Client: The target is a lipid-binding serum glycoprotein C-terminal domain-containing protein from the NPAAA clade: MIKVSLHEYVIQSASLVYFNAGKMQLIIDELPDQDILNTAEWRFIVPQLYKQYPNNNMQLDISVSSPPVIQVTYQDIGATISIDITIDVLKGGEVIPVACISVDISASCAAEIVGNNIAGRLRLQNLSTYLKWSKIGKLRVHLIQSLMSSVLKTVIIPYLNFQLKRGVMLPYIDGFGFQNTTILYTPPWIALCSDVSFIGDYYLNQQSPFVS

My starting design is a 93-residue minibinder: DDDDDDDDDDDEKRAKLAQYLAFFRTIIHIILKYIDDEDDVKDLKKKFKKAFFKVVDENNLDIVFSEKELEKLFDEMFDELEDAWRRRLRRRR

A model of the two together, with the target as the first chain:
């Protein structure tokens, strides 16, 4: 029997390195339709933006605002991610931040063994949206929350779960097979436990018969 | 004159639809940046259309717009974004 354990701090540390490298930011400053990221196109959603900036290009600066929090529970691995969506106006070569909406997402992923693969199942635990700051007045955060929740539940979570069901193959060791593989959650550890059996001569004869 | 008030209600619902389309256009564009497989794009179109019609239903926009008109608007939006996705994919190596 082989047992391989992974501490939640390993996952947390990897996430922290990726965060510190600035890899958790996305700037959206153009769309295929020329005017969708212009203040005139958003005047019904954010009328104060249009009043102050009636015809300016804009961008969305989407960034993770703090290192994601990873926690192994007795049933799954939980993650909490805080995302800041900053609305910037582009004027005279300057980038002017005018509002920021924060989104807090809590999700969990349970690992399971399907055949010879490790697969995952993702669940949304909580979604919270709020106006962090604004130089242009109140925004319709409740509408944004509703739209984001619909997309997250109907599109993103189901799409990611379809990908996670494919999983990754258990490591192959030449001449050995894994049997009775299980996933154990002993916080702060997650462990893979498996029996290992020799399949050498039978397996080799099936795939590459040799004359001795 | 009361008819003018009714026209203002329809204009408000048209403006609301434009806001939802702008939101979906932005989100679909973001998501497609991470997609390389055309079968995944087809699957995502179905899922996004489902999400869009949930929002339409929750906001009673189907009273002002027929289901066929709304589907056409969504399809036109998504097809434009898919074309941009194909152009980006060709430029990546």
């Amino acid at each position: 029997m082989i047992k391989v354990s992974l501490h939640e701090y390993v996952i947390q540390s990897a996430s922290l390195v990726y965060f510190n490298a600035g890899k958790m930011q996305l700037i959206i400053d153009e769309l295929p339709d020329q005017d969708i990221l212009n203040t005139a196109e958003w005047r019904f959603i954010v009328p104060q933006l249009y009043k102050q900036y009636p015809n300016n290009n804009m961008q969305l600066d989407i960034s993770v605002s703090s290192p994601p929090v990873i926690q192994v529970t007795y049933q799954d691995i939980g993650a909490t991610i805080s995302i800041d969506i900053t609305i910037d106006v582009l004027k005279g070569g300057e980038v002017i931040p005018v509002a920021c909406i924060s989104v807090d997402i809590s999700a969990s992923c349970a690992a399971e063994i399907v055949g010879n693969n490790i697969a995952g199942r993702l669940r949304l635990q909580n979604l919270s949206t709020y106006l962090k700051w604004s130089k242009i007045g109140k925004l319709r955060v409740h509408l944004i929350q509703s739209l984001m929740s619909s997309v997250l539940k109907t599109v993103i979570i189901p799409y990611l779960n379809f990908q996670l069901k494919r999983g990754v193959m258990l490591p192959y060791i030449d001449g050995f097979g894994f049997q009775n593989t299980t996933i154990l959650y002993t916080p702060p550890w997650i462990a893979l436990c498996s029996d290992v059996s020799f399949i050498g001569d039978y397996y080799l004869n099936q795939q590459s018969p040799f004359v001795s | 004159d009361d008819d003018d008030d009714d026209d203002d209600d329809d204009d408000e619902k048209r403006a609301k639809l434009a806001q939802y389309l702008a939101f979906f256009r932005t989100i679909i564009h973001i998501i497609l940046k991470y997609i390389d497989d055309e079968d995944d794009v087809k699957d995502l179109k179905k899922k996004f259309k489902k999400a869009f019609f949930k929002v339409v239903d929750e906001n009673n926009l189907d009273i002002v717009f027929s289901e066929k008109e709304l589907e056409k608007l969504f399809d036109e939006m998504f097809d434009e974004l898919e074309d941009a996705w194909r152009r980006r994919l060709r430029r990546r190596r």

How does it sit?

Consultant: The structures and binding changes I describe are all computed predictions, not measurements. The binder's first helix lays Tyr20, Phe23 and Phe24 along a hydrophobic stretch of target helix, formed by Leu143, Leu147, Met148 and Val151. Its second helix meets the target's Leu147, Val151, Thr154, Val155 and Tyr159, and its third rests against Pro32 in a target loop.

Client: True or false: with Leu44 to Phe, the binder no longer binds as well as its parent, the best design so far.

Consultant: True, predicted binding is far weaker. Leu44, in the binder's second helix, rests against the target's Tyr159. With Phe, no reliable bound arrangement emerges, so I can only infer that the larger, rigid ring fits poorly.

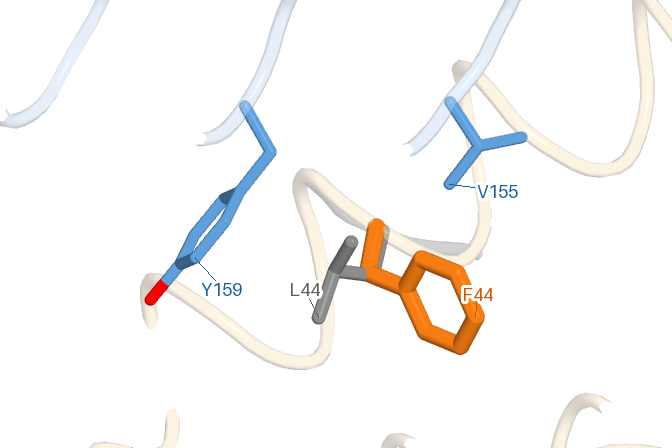
Binder Leu44 to Phe is overlaid on the parent's pose, with the old side chain gray, the new one orange, and target Val155 and Tyr159 blue. Each close-up shows one of several predicted models, with close polar atoms joined by dashes; the text goes by what most predictions agree on, which may be fewer bonds.

Client: Tell me whether Glu58 to Tyr affects binding.

Consultant: It seems to: modelled binding weakens sharply. Glu58, on the binder's second helix, only grazes the target's Ser146, and the variant cannot be placed with confidence. So light a contact hardly explains the loss, though an aromatic ring may be too bulky here.

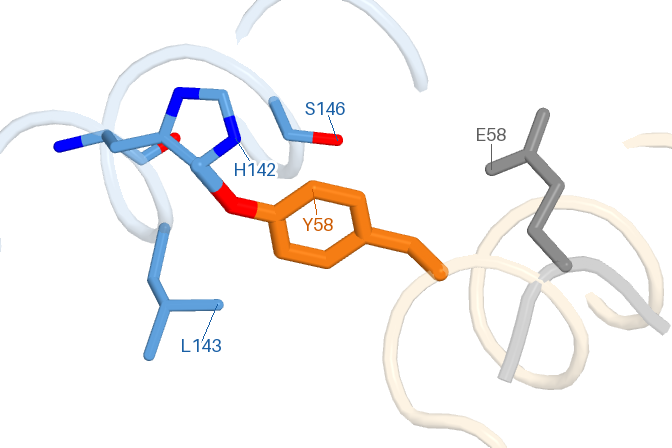
Binder Glu58 to Tyr is shown with target His142, Leu143 and Ser146.

Client: Does Val55 to Lys weaken or strengthen binding?

Consultant: It greatly weakens predicted binding. Val55, on the same binder helix, touches the target's Leu147, while the Lys variant finds no convincing fit. Pressing a charge against a hydrophobic side chain is probably costly.

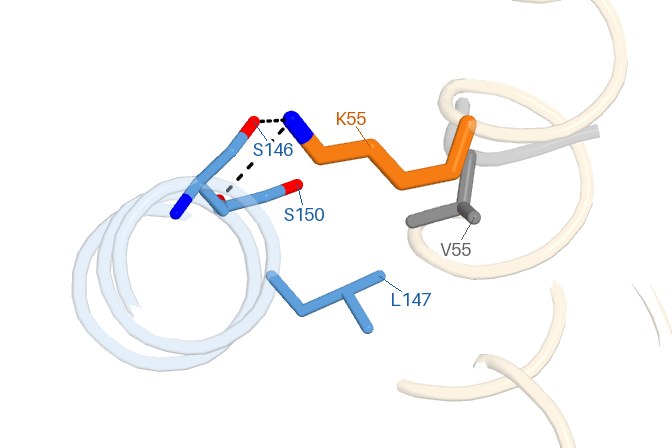
Binder Val55 to Lys is shown with target Ser146, Leu147 and Ser150.

Client: Is the Ala51 to Asn variant a poorer binder than the parent?

Consultant: Yes, it is predicted to be much poorer. The binder's Ala51 tucks its methyl group against the target's Thr154. With Asn the placement becomes uncertain, suggesting that the helices lie too close for a larger, polar group.

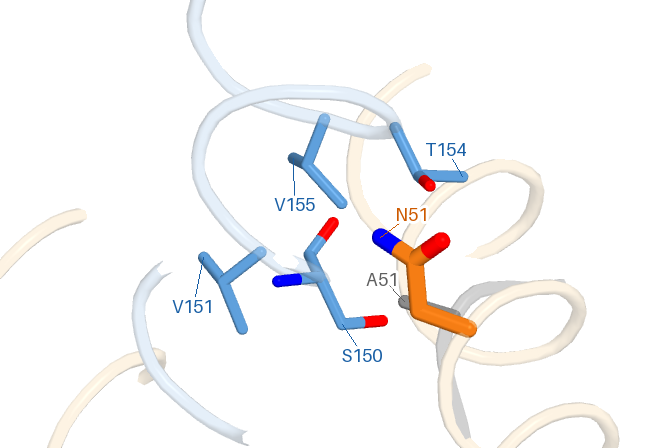
Binder Ala51 to Asn is overlaid on the parent's pose beside target Ser150, Val151, Thr154 and Val155.

Client: Is Phe24 to Tyr an improvement over the parent?

Consultant: No, it's a large step backward in computed binding. Phe24, on the binder's first helix, lies against the target's Val151, and Tyr leaves no dependable pose. Its added hydroxyl may be buried without a hydrogen-bond partner.

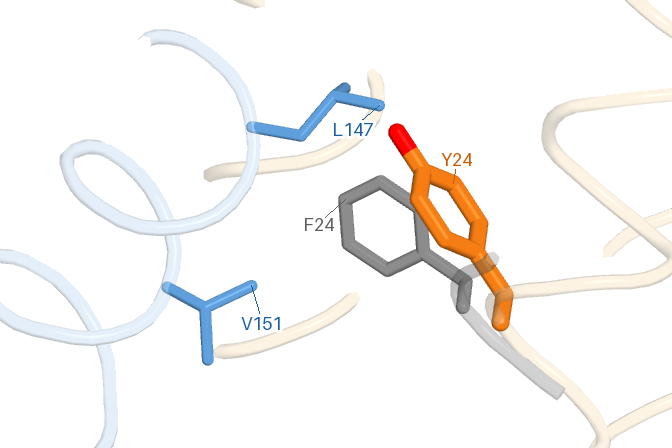
Binder Phe24 to Tyr is overlaid on the parent's pose beside target Leu147 and Val151.

Client: True or false: Ile27 to Asp strengthens binding.

Consultant: False; predicted binding gets far weaker. Ile27, on the binder's first helix, only brushes the target's Val151, yet the variant has no trustworthy placement. A carboxylate may disrupt this hydrophobic neighbourhood or the binder's own fold.

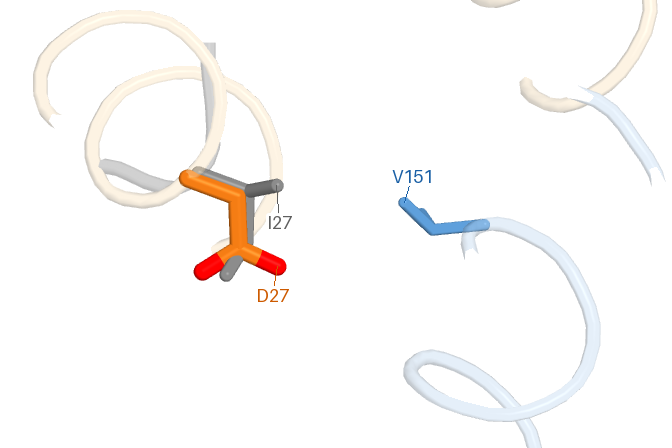
Binder Ile27 to Asp is overlaid on the parent's pose beside target Val151.

Client: True or false: with Lys33 to Ala, the binder no longer binds as well.

Consultant: False; it is expected to bind about as well. Lys33, on the binder's first helix, skims the target's Leu26 and Ile28, whereas Ala skims Leu31 and Pro32 in a shifted pose. The binder's His29 and Arg88 gain contacts while its Ala15, Gln19 and Arg25 lose some, perhaps an even trade. The starting design remains the parent.

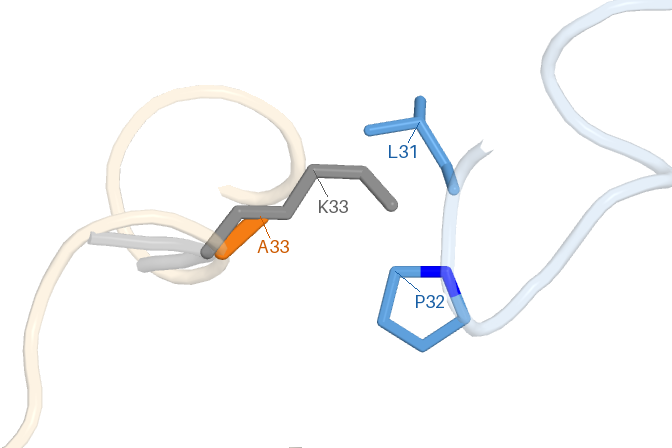
Binder Lys33 to Ala is shown with target Leu31 and Pro32, with the parent overlaid on the new pose.

Client: Tell me whether Tyr20 to Ile affects binding.

Consultant: It seems to: predicted binding improves, and this variant becomes the parent. Either side chain reaches from the first helix to the target's Leu143 and Leu147, but compact, nonpolar Ile may nest better between them. The binder's Glu58 also gains a hydrogen bond to the target's Ser146, which could contribute.

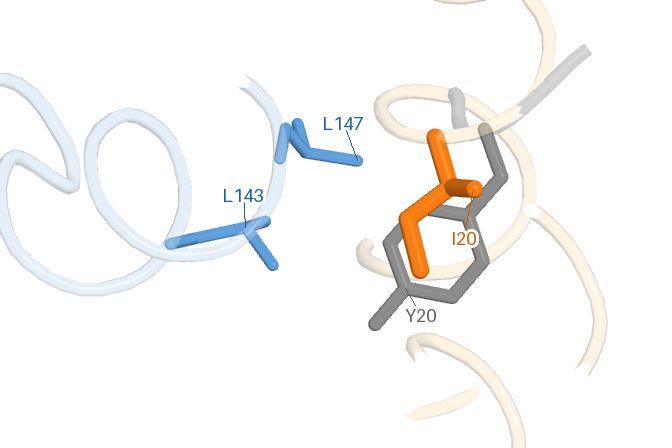
Binder Tyr20 to Ile is shown with target Leu143 and Leu147.

Client: Does Lys50 to Arg weaken or strengthen binding?

Consultant: Neither; modelled binding is steady, so Lys stays. At this second-helix position, both residues lean on the target's Thr154. One long, positive side chain apparently serves much like the other.

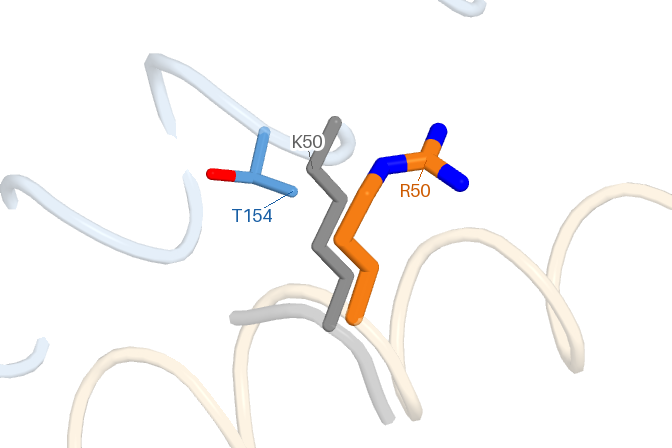
Binder Lys50 to Arg is shown with target Thr154.

Client: Is the Glu58 to Gln variant a poorer binder than the parent?

Consultant: No, it is predicted to be equivalent, and the parent keeps Glu. Both side chains hydrogen-bond to the target's Ser146, which suggests that the negative charge is dispensable.

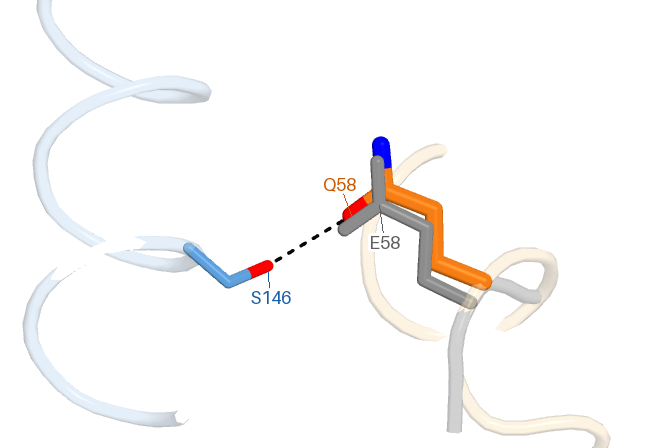
Binder Glu58 to Gln is shown with target Ser146.

Client: Is Lys50 to Ile an improvement over the parent?

Consultant: Yes, a predicted improvement, carried forward alongside Ile20. The target partner is still Thr154, so the contacts alone don't explain the gain. Branched, nonpolar Ile may cover the threonine's methyl group better than flexible, charged Lys or Arg.

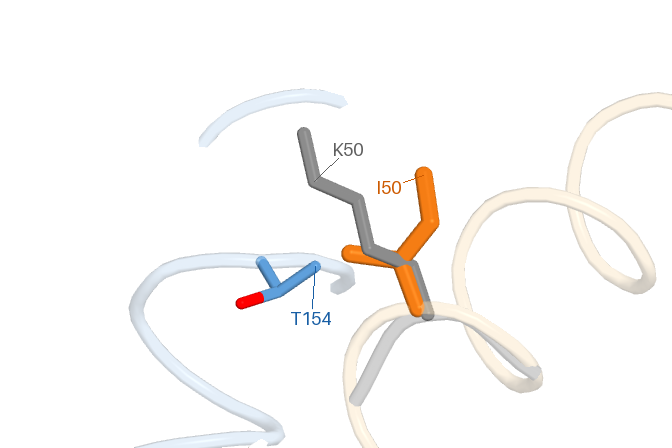
Binder Lys50 to Ile is shown with target Thr154.

Client: True or false: Glu58 to Lys strengthens binding.

Consultant: False; computed binding gets weaker. The hydrogen bond to the target's Ser146 fades to a glancing touch, and the binder's Ala22 and Ala51 lose contacts with the target's Ile36 and Ser150. New contacts from binder Ala18 and Gln19 to target Phe44 apparently don't compensate. Glu and Gln may offer a hydrogen-bond acceptor at a reach that neither Lys nor Tyr matches.

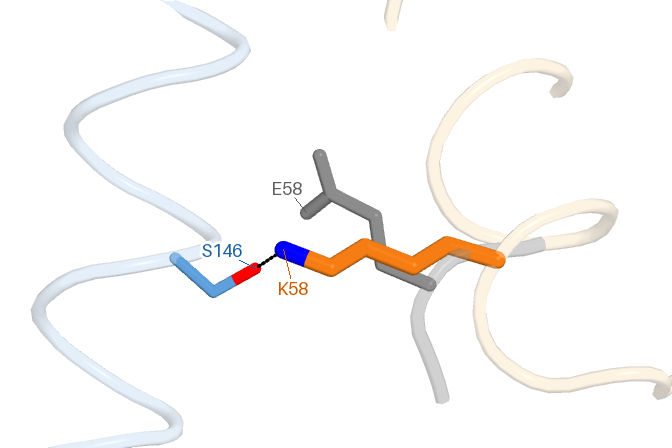
Binder Glu58 to Lys is shown with target Ser146.

Client: True or false: with Ile50 to Ala, the binder no longer binds as well as the parent.

Consultant: True, it is predicted to bind less well. Ala scarcely reaches the target's Thr154, where Ile sits snugly, and binder Ala22 loses touch with target Ile36. Nonpolar bulk therefore seems to matter here, beyond simply having no charge.

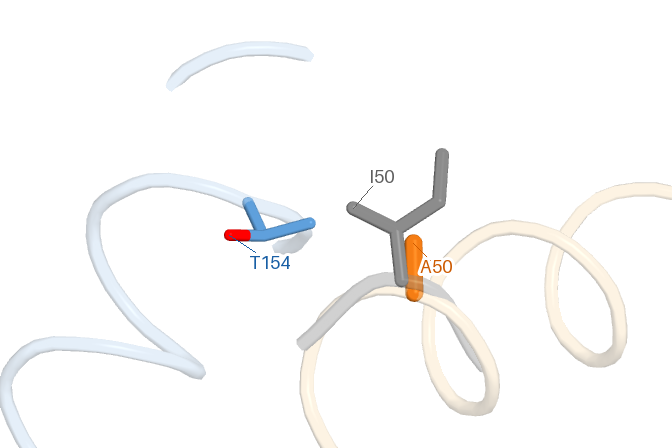
Binder Ile50 to Ala is shown with target Thr154.

Client: Tell me whether Glu12 to Leu affects binding.

Consultant: It doesn't appear to in the predictions, so Glu stays. Glu12, on the binder's first helix, forms a salt bridge with the target's Arg140, which Leu merely brushes. Binder Lys16 also loses contact with target Leu143. The bridge may be worth little because water competes for both charges.

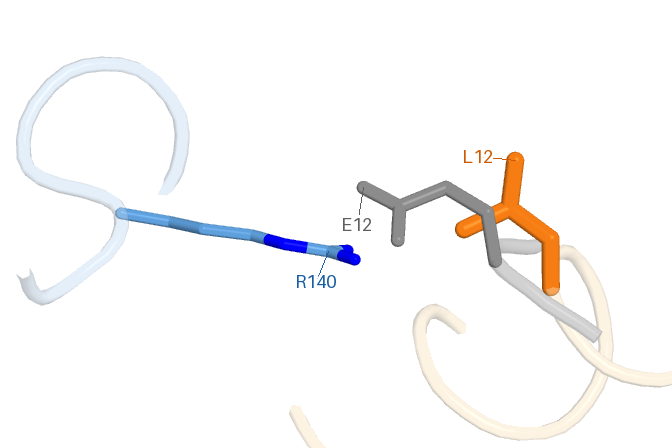
Binder Glu12 to Leu is shown with target Arg140.

Client: Does Lys47 to Ser weaken or strengthen binding?

Consultant: It weakens modelled binding. From the binder's second helix, Lys47 spans the target's Val155 and Pro158, but Ser reaches only Val155. The contact between binder Ala22 and target Ile36 also goes. Lysine's long hydrocarbon stem probably supplies packing that short, polar Ser cannot.

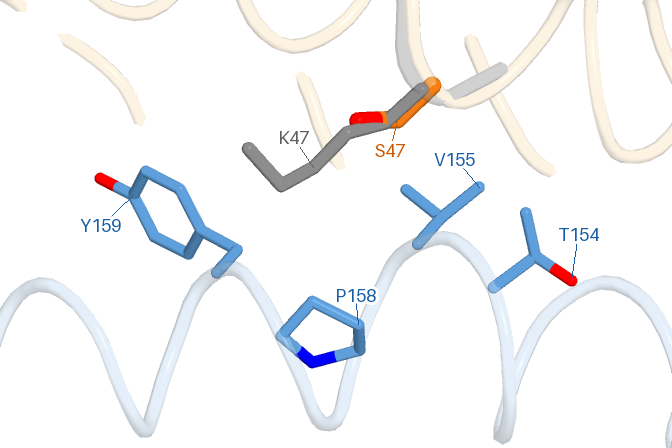
Binder Lys47 to Ser is shown with target Thr154, Val155, Pro158 and Tyr159.

Client: Is the Gln19 to His variant a poorer binder than the parent?

Consultant: No, it is predicted to be better, and it becomes the parent. Gln19, on the binder's first helix, touches the target's Ile45 and Leu143. His keeps both and adds the target's Ile144, while binder Arg25 picks up target Ile36. The flat ring plausibly gives these hydrophobic residues a broader surface while remaining polar at its edge.

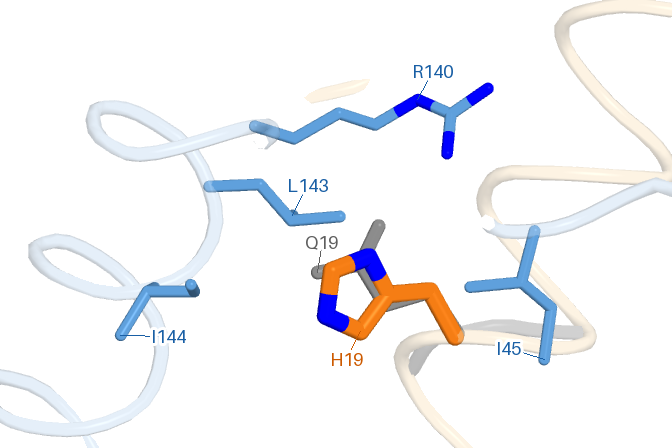
Binder Gln19 to His is shown with target Ile45, Arg140, Leu143 and Ile144.

Client: Is Asn60 to Gly an improvement over the parent?

Consultant: No, predicted binding is on par, and Asn stays. The position lies in a binder loop, where neither residue makes lasting contact with the target, which probably explains the indifference.

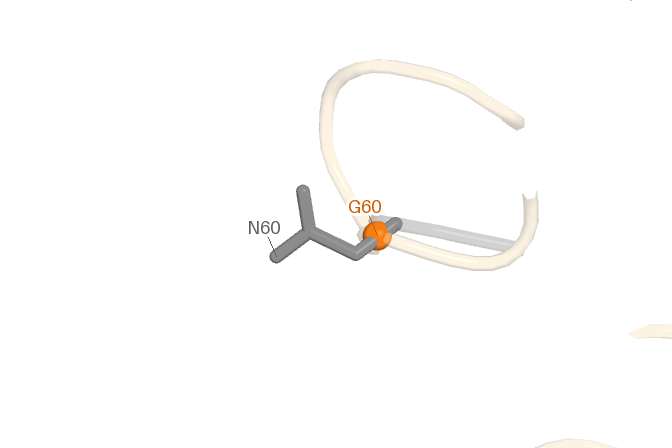
Binder Asn60 to Gly is shown with no target residue near enough to draw.

Client: Which design comes out best overall?

Consultant: The one combining Gln19 to His, Tyr20 to Ile and Lys50 to Ile. It is predicted to bind far better than the starting design, and its interface is modelled with confidence. Its sequence is: DDDDDDDDDDDEKRAKLAHILAFFRTIIHIILKYIDDEDDVKDLKKKFKIAFFKVVDENNLDIVFSEKELEKLFDEMFDELEDAWRRRLRRRR

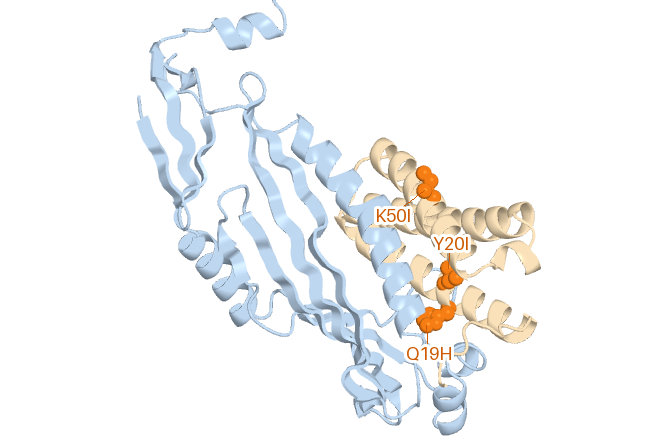
The whole complex shows the target in pale blue and the binder in pale orange, with the binder's changed His19, Ile20 and Ile50 as orange spheres.

Client: What does this target want from a binder?

Consultant: The predictions favor closely fitted, mostly nonpolar side chains along the target's helical surface from Leu143 to Val155. On the binder's first helix, that means Ile20 against target Leu143 and Leu147, Phe24 against target Leu147 and Val151, and the His19 ring across target Ile45, Leu143 and Ile144. The binder's Phe23 shares this face, although no variant tests it.

On the binder's second helix, they favor a substantial nonpolar residue like Ile50 and a small one like Ala51 beside target Thr154, with hydrophobic Val55 on target Leu147. They also prefer Leu over Phe at binder position 44, the long side chain of Lys at 47, and Glu or Gln at 58 to hydrogen-bond with target Ser146.

They argue against charge at binder positions 27 and 55, a hydroxyl on the ring at 24, extra bulk at 44 and 51, Tyr or Lys at 58, and short side chains at 47 and 50. The changes at binder positions 12, 33 and 60 make little predicted difference, so shape and packing along the target's helical surface appear to count for more than the salt bridge to its Arg140.